# Fitting a minibinder to a bacterial methyltransferase

An arginine stands between a leucine and a methionine at the end of a β-strand in the target, a putative phospholipid N-methyltransferase from Pseudomonadota. Its long, positively charged side chain contrasts with both of its hydrophobic neighbours.

Target sequence: MAIAPSSAAPADLITSEISAANAPVLELGPGTGVFTHRLIERGITESQLILVESGDAFAYRLSRTFPKTTVLRMDAGRLRIAAPVKAGAVISGLPLLSMPPSTVMRIMRGAFANLRDAAAFYQFTYGYRCPVPPAILARLALRATSLRRVFSNPPPASVYRIEHIAHAR

Starting binder, 64 residues: MEITIKNKDLSPEAREIVKSIVRAYVGVTPEDAELDPDGSKLTFDIWFKDENGKRRFADVTVKN

Predicted starting complex, target first:
């Protein structure tokens, strides 16, 4: 049962800085594809979306709902080699707060290996703080900026934009 | 890196599409083997469009 009137508000916020210029886009943990739909509405074609989902049922459903995307059914922590064409954004619905710090470190390293230098990693989370530990942000020379909180769902939802400190200027 | 595609029903063209996706995003490193006893290889699935626009499924293993 939905507690909040709209699941679209977090999707609107996490994709708010995305346009066709960001293609290709990498999405980690898309689940049922709520953010995926909004990415397409923002101008990213399905063929320019790479979806990384470890759950069998979710990955199957994503592949049927978005038949022109590439769906990698794997652990996002095993993402490694940078594609020849790097992503203009990473969108993440992964539950980072429930993961060991070592797993979060592997995910962040893999994601940033696939990001253009000035591009950002956008993380959805519940609660009031960035789910990436400060020690990991420091070690990777990253900065997290809160975009806004959405209070329509208990608990509140937040989106953090994470980027290299050098590019925050 | 060695890429094995388990499916026997994929055309040579479809196999190359899968390999290009794998080469772009997936790898197995010596560090993985140190962190995970089976980290010398990775098995996963891909849904993709083949050379004819048909949606296909591939079962892939990668090892160093």
């Amino acid at each position: 049962m939905a507690i909040a009137p709209s699941s679209a508000a977090p999707a609107d916020l996490i994709t708010s800085e995305i346009s066709a210029a960001n293609a290709p886009v990498l999405e980690l943990g898309p689940g049922t594809g709520v953010f995926t739909h909004r990415l397409i509405e923002r101008g990213i074609t399905e063929s320019q979306l790479i979806l990384v989902e470890s759950g069998d049922a979710f990955a199957y459903r994503l592949s049927r709902t978005f038949p022109k995307t590439t769906v990698l059914r794997m652990d996002a922590g095993r993402l490694r080699i940078a594609a020849p064409v790097k992503a203009g954004a990473v969108i993440s619905g992964l539950p980072l707060l429930s993961m060991p710090p070592s797993t979060v470190m592997r995910i962040m390293r893999g994601a940033f290996a696939n990001l253009r230098d000035a591009a950002a990693f956008y993380q959805f989370t519940y609660g009031y703080r960035c789910p990436v530990p400060p020690a990991i942000l420091a070690r990777l020379a990253l900065r997290a900026t809160s975009l806004r909180r959405v209070f329509s769902n208990p608990p509140p939802a937040s989106v953090y934009r994470i980027e290299h400190i050098a590019h925050a200027r | 890196m060695e890429i094995t595609i388990k499916n026997k029903d994929l055309s040579p063209e479809a196999r190359e599409i899968v390999k290009s996706i794998v080469r772009a995003y997936v790898g197995v490193t010596p560090e993985d083997a140190e962190l995970d006893p089976d980290g010398s290889k990775l098995t996963f699935d891909i849904w993709f469009k083949d050379e004819n626009g048909k949606r296909r499924f591939a079962d892939v293993t990668v090892k160093n």

All structures and binding outcomes here are computed estimates, and none comes from an experiment. Each mutant carries swaps in the binder and is compared with the parent, the best design up to that point. The first parent is the starting binder, which the model cannot place on the target with confidence.

## 1. Arg23→Gln/Val26→Phe

What happens when the first helix loses a positive charge and a nearby loop gains an aromatic ring?

The mutant comes out behind in the prediction. Neither it nor the parent has a reliable placement, so contacts cannot explain the loss.

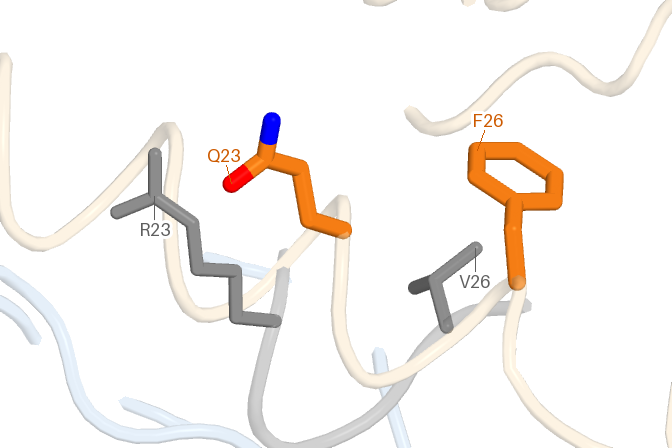
Arg23→Gln/Val26→Phe, with the old binder laid onto the new pose, old side chains gray and new ones orange; target residues, blue in close-ups, are too distant to appear. In every panel, a dashed line is a polar contact in that particular model; the text counts only contacts that most of the models share.

## 2. Lys41→Leu

How does a hydrophobic leucine compare with lysine in the second strand?

The swap is predicted to be neutral, and the parent is kept. The binder's position remains uncertain.

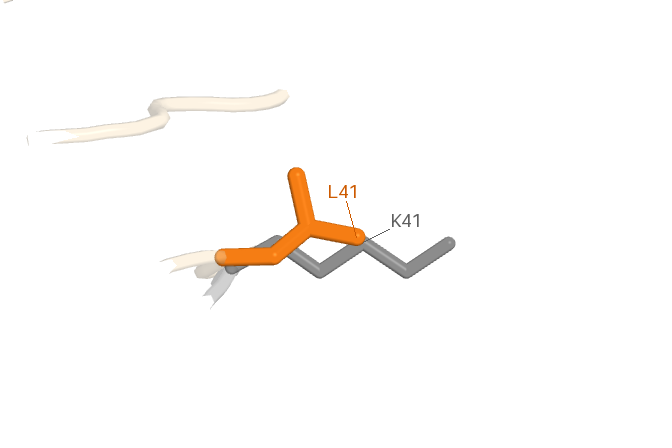
Lys41→Leu, with no target residue near enough to draw.

## 3. Ala24→His

What follows when a small alanine in the first helix becomes a bulkier, polar histidine?

By the model, this mutant is less likely to bind. Histidine generally favors helices less than alanine does, but there is no dependable complex against which to check that explanation.

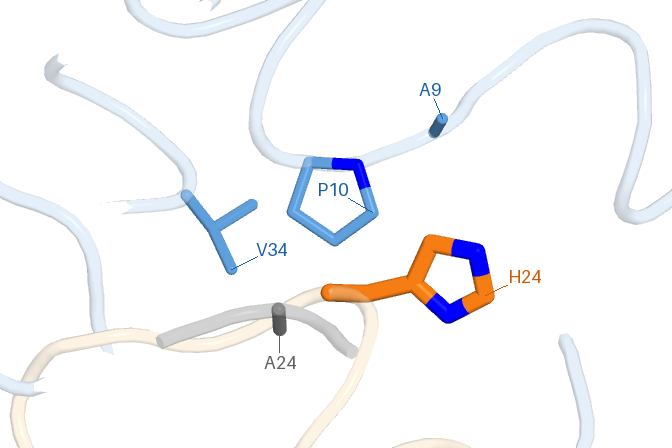
Ala24→His, with the old binder laid onto the new pose, near target Ala9, Pro10 and Val34.

## 4. Ala24→Asp/Arg55→Lys

What if that alanine becomes an acid while an arginine in the third strand becomes lysine?

The pair is predicted to be deleterious. The docking is unresolved, and neither swap can be singled out.

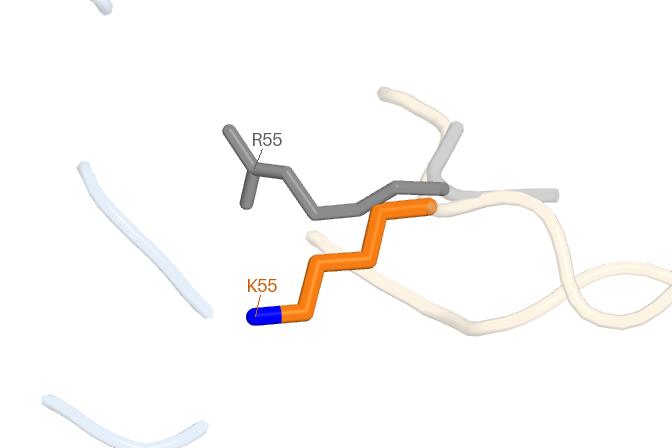
Arg55→Lys, with the old binder laid onto the new pose and no target residue in range.

## 5. Phe48→Leu

How does the second strand respond to trading an aromatic ring for a smaller hydrophobic group?

Leucine comes out behind in the prediction. No trustworthy contacts are available to say why.

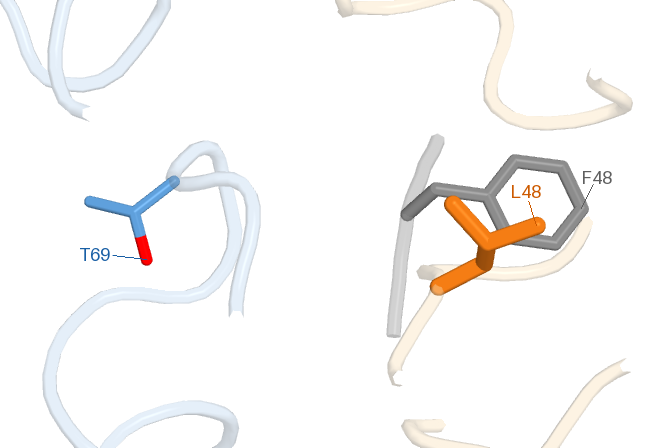
Phe48→Leu, shown with target Thr69.

## 6. Asp45→Lys/Ile46→Met

What comes of reversing a charge in the second strand and making its neighbour more flexible?

Binding becomes less likely, by the model. With the complex still uncertain, the cause stays open.

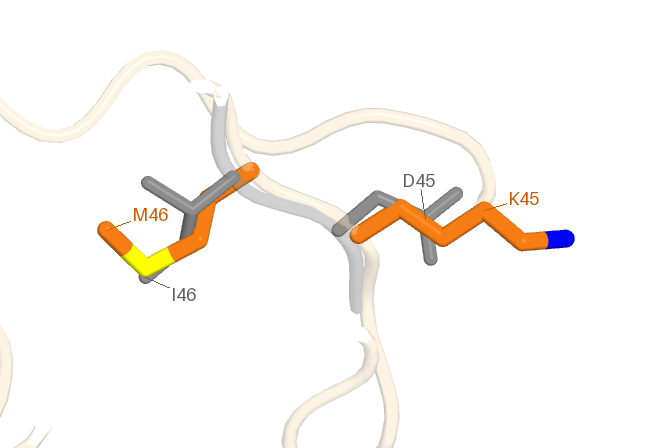
Asp45→Lys/Ile46→Met, with the old binder laid onto the new pose and no target residue nearby.

## 7. Thr29→Ile

What is the effect of replacing a loop threonine with isoleucine, which is similarly branched but has no hydroxyl?

The predicted effect is deleterious. Neither version settles convincingly on the target, leaving the result unexplained.

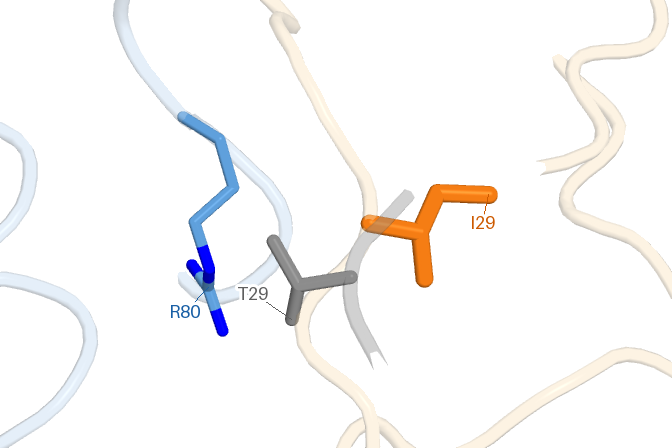
Thr29→Ile, shown with target Arg80.

## 8. Arg23→Phe/Asp45→Glu

How does a ring in the first helix combine with a longer acid in the second strand?

The combination falls behind the parent in the prediction. Again there is no reliable interface to interpret.

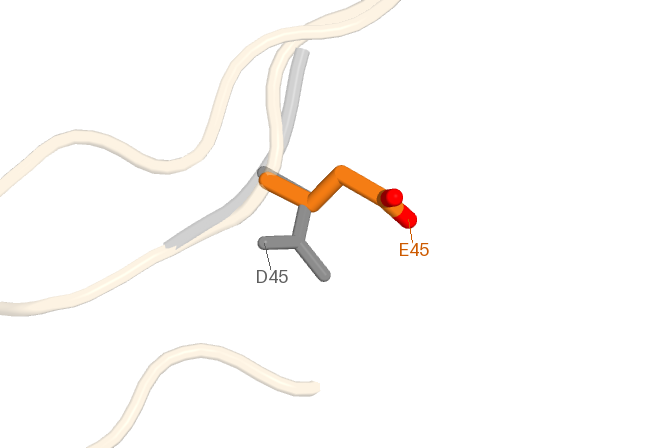
Asp45→Glu, with the old binder laid onto the new pose and no target residue close enough to show.

## 9. Asp32→Glu/Arg55→Pro

What happens with a longer acid in the second helix and a proline in the third strand?

The model rates this mutant less likely to bind, so the starting binder remains the parent. Proline lacks a backbone NH and may disturb the strand, though the paired swaps and uncertain placement make this a guess.

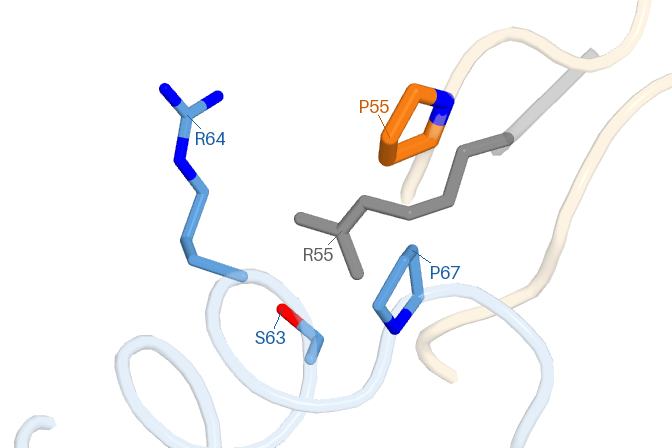
Arg55→Pro, shown with target Ser63, Arg64 and Pro67.

## 10. Lys41→Leu/Lys49→Thr

What if two lysines in the second strand give way to uncharged residues?

This mutant comes out ahead in the prediction and becomes the parent. The binder now has a credible placement, in which its Thr49 grazes target Pro67 and Lys68 while its Leu41 makes no lasting contact.

Removing a positive charge near target Lys68 may ease repulsion, and threonine suits strands. Since Lys41→Leu alone is neutral, Thr49 is the likelier contributor, although the swaps could cooperate.

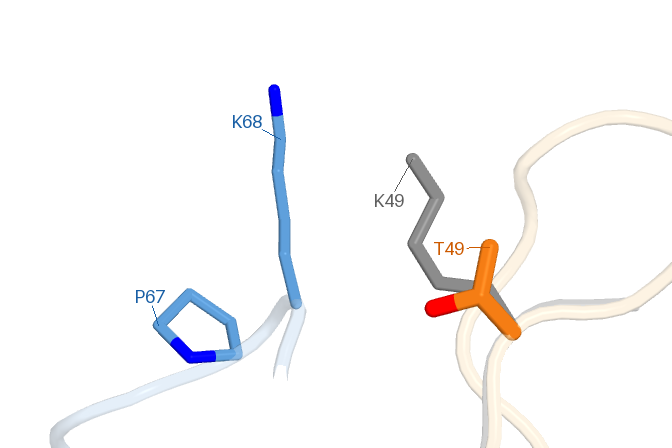
Lys49→Thr, shown with target Pro67 and Lys68.

## 11. Asp36→Ser/Leu41→Lys

What results from removing an acid in the second helix while restoring lysine at position 41?

The prediction is about level, and the parent keeps Asp36 and Leu41. Neither position consistently touches the target before or after, which fits the lack of effect.

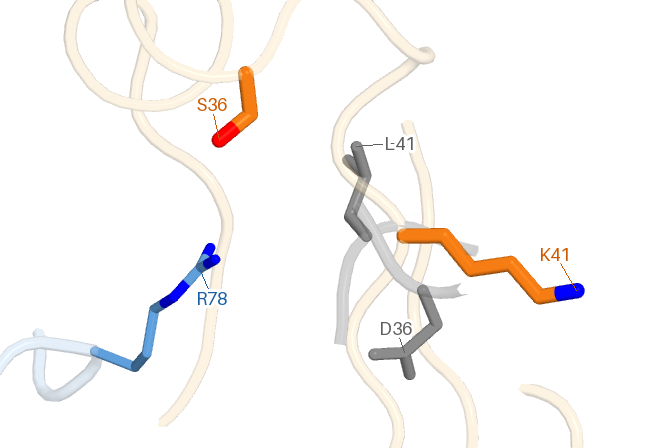
Asp36→Ser/Leu41→Lys, shown with target Arg78.

## 12. Pro37→Gly

How does the binder fare when a rigid proline after the second helix becomes a flexible glycine?

The swap is predicted to be strongly beneficial and is carried forward. Neither residue has a persistent target contact, so direct interactions do not explain the gain. Glycine allows backbone angles that proline forbids, and may let this loop position the following strand better.

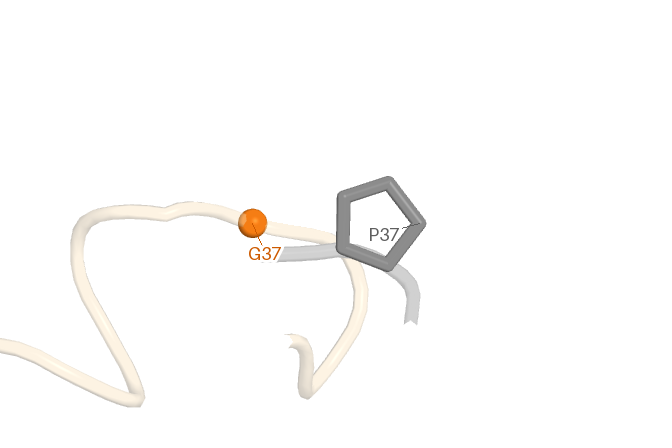
Pro37→Gly, with the old binder laid onto the new pose and no target residue within drawing distance.

## 13. Asp45→Arg/Arg55→Tyr

What follows from a charge reversal in the second strand together with a tyrosine in the third?

The mutant comes out far behind in the prediction. In the parent, binder Asp45 lies against target Arg73, forming a salt bridge and a backbone-to-backbone hydrogen bond. Arg45 keeps only the backbone bond, though it also ends a close approach of like charges with target Asp56.

The parent's Arg55 hydrogen-bonds to the backbone of target Ser63, Phe66, Pro67 and Thr69. Tyr55 rests against target Ser63, Pro67 and Lys68 but retains only the bond to Thr69. New contacts elsewhere, from binder Tyr25 to target Asn114 and from binder Trp47 to target Ala59 and Ser63, do not compensate. Either swap could account for the loss.

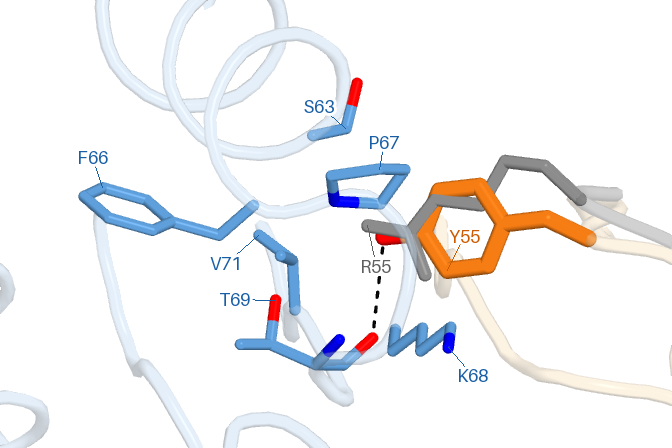
Arg55→Tyr, shown with target Ser63, Phe66, Pro67, Lys68, Thr69 and Val71.

## 14. Arg55→Phe

What does phenylalanine do at position 55 when nothing else changes?

It makes binding far less likely, by the model. The parent's arginine leans on target Ser63 and Pro67 while bonding to the surrounding backbone, whereas the mutant can no longer be placed reliably. Phenylalanine's side chain cannot donate those hydrogen bonds, which suggests that they anchor the complex.

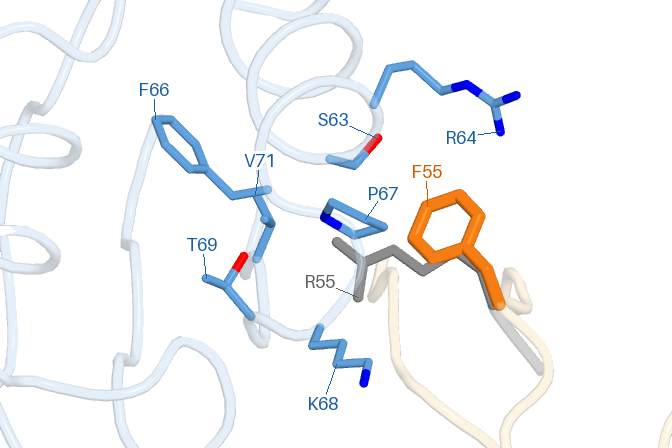
Arg55→Phe, shown with target Ser63, Arg64, Phe66 through Thr69, and Val71.

## 15. Arg55→Lys

How does lysine, with the same positive charge, compare with arginine here?

Lysine is predicted to be strongly deleterious. It still touches target Pro67 and bonds to the backbone of Pro67 and Thr69, but loses the links to Ser63 and Phe66. The mutant trails despite a new backbone bond from binder Ala24 to target Ala83 and a salt bridge from binder Glu31 to target Arg109.

Charge alone therefore seems insufficient. Arginine's broad, flat guanidinium group can reach backbone carbonyls spread more widely than lysine's single amino group can span.

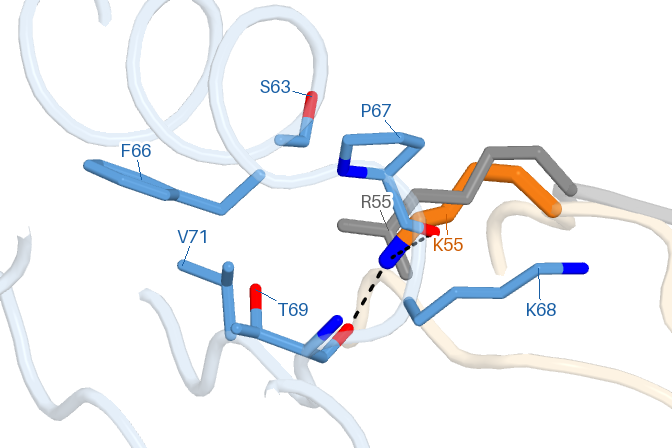
Arg55→Lys, shown with target Ser63, Phe66 through Thr69, and Val71.

## 16. Thr29→Ser/Ile46→Leu

What comes of trimming a methyl group in a loop and moving a side-chain branch in the second strand?

The pair comes out behind in the prediction and is dropped. Binder Ser29 brushes target Arg80, where threonine has no regular contact, and Leu46 meets target Leu72 as isoleucine does. These small differences offer no clear explanation.

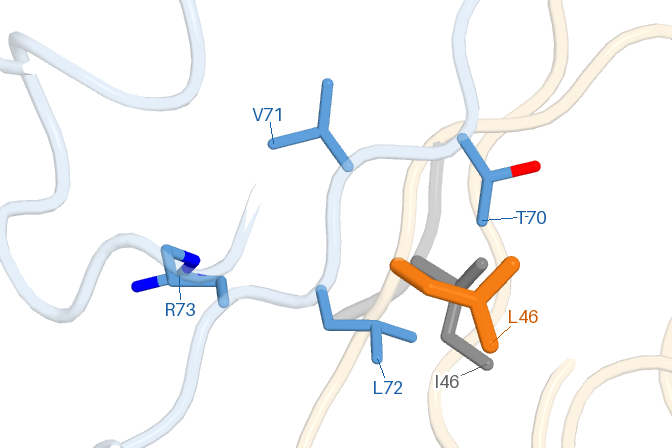
Ile46→Leu, shown with target Thr70, Val71, Leu72 and Arg73.

## 17. Leu35→Tyr/Arg55→Met

What happens with tyrosine in the second helix and a long, uncharged methionine at position 55?

By the model, the mutant is far less likely to bind. Unlike the parent's leucine, Tyr35 engages the target, hydrogen-bonding to Asp75 and lying against Arg78 and Arg106. Binder Met55 still nestles against target Ser63 and Pro67, but arginine's hydrogen bonds are gone. The single swaps at position 55 point to that loss as the probable cause, while the effect of Tyr35 alone is unknown.

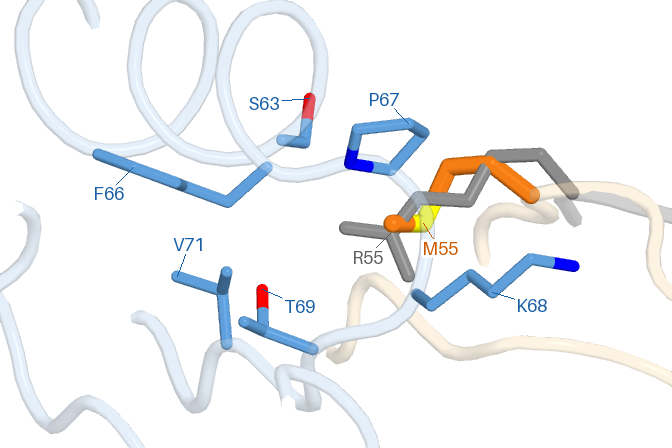
Arg55→Met, shown with target Ser63, Phe66 through Thr69, and Val71.

## 18. Phe44→Met/Ile46→Leu

What is the result of reshaping two hydrophobic side chains on the same face of the second strand?

The pair is predicted to be beneficial, and both swaps are kept. Binder Phe44 contacts target Met74, whereas Met44 reaches both Leu72 and Met74. Binder Leu46 maintains the contact with target Leu72, and binder Trp47 gains one with target Ala59.

Flexible methionine may follow this surface better than a rigid ring. It is not tested alone, however, and Leu46 appears in both a losing and a winning mutant, so the credit belongs to the pair.

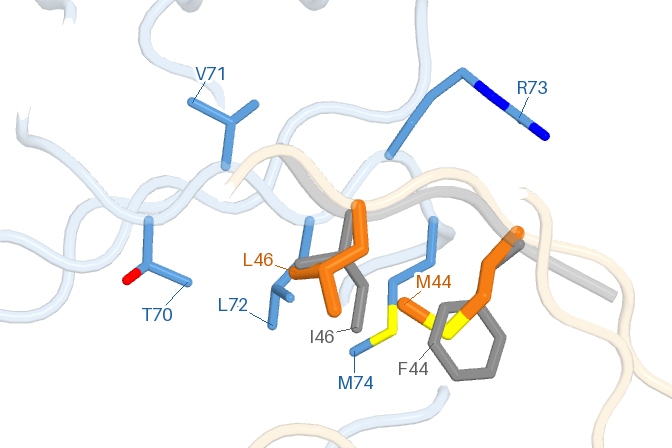
Phe44→Met/Ile46→Leu, shown with target Thr70 through Met74.

## What the target wants from a binder

The best design is mutant 18, which carries Pro37→Gly/Lys41→Leu/Phe44→Met/Ile46→Leu/Lys49→Thr. It comes out far ahead of the start in the prediction and has a confidently modelled interface.

Final sequence: MEITIKNKDLSPEAREIVKSIVRAYVGVTPEDAELDGDGSLLTMDLWFTDENGKRRFADVTVKN

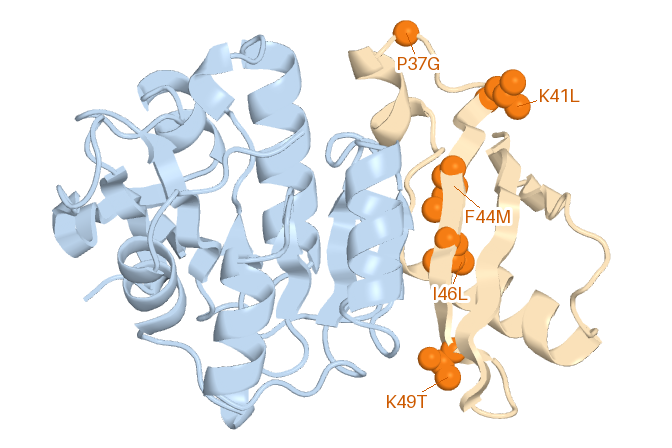
The whole final complex, with the target pale blue, the binder pale orange and side chains that differ from the start as orange spheres.

The predictions favor a binder strand that pairs with the target's strand, through backbone bonds from binder Asp45 to target Arg73 and from binder Trp47 to target Val71. The acid at 45 adds a salt bridge to Arg73, despite lying near target Asp56. The large ring at 47 covers target Ala59, Tyr60, Ser63 and Val71.

Alongside this pairing, they favor hydrophobic cover for target Leu72 and Met74, supplied by binder Met44, Leu46, Tyr25 and Val26. The backbones of binder Tyr25 and Gly27 bond to target Arg80 and Arg78, respectively. Binder Ile21 meets target Thr70, binder Leu42 meets target Arg78, and binder Leu35 and Asp36 engage target Arg106, though the value of these contacts is not tested individually.

The clearest preference is for arginine at binder position 55, donating hydrogen bonds to the target backbone between Ser63 and Thr69. The predictions also favor glycine over proline at binder position 37 and probably threonine over lysine at 49. They argue against replacing Arg55, even with lysine, and less certainly against reversing the charge at 45. In no mutant do added contacts elsewhere make up for losing that arginine.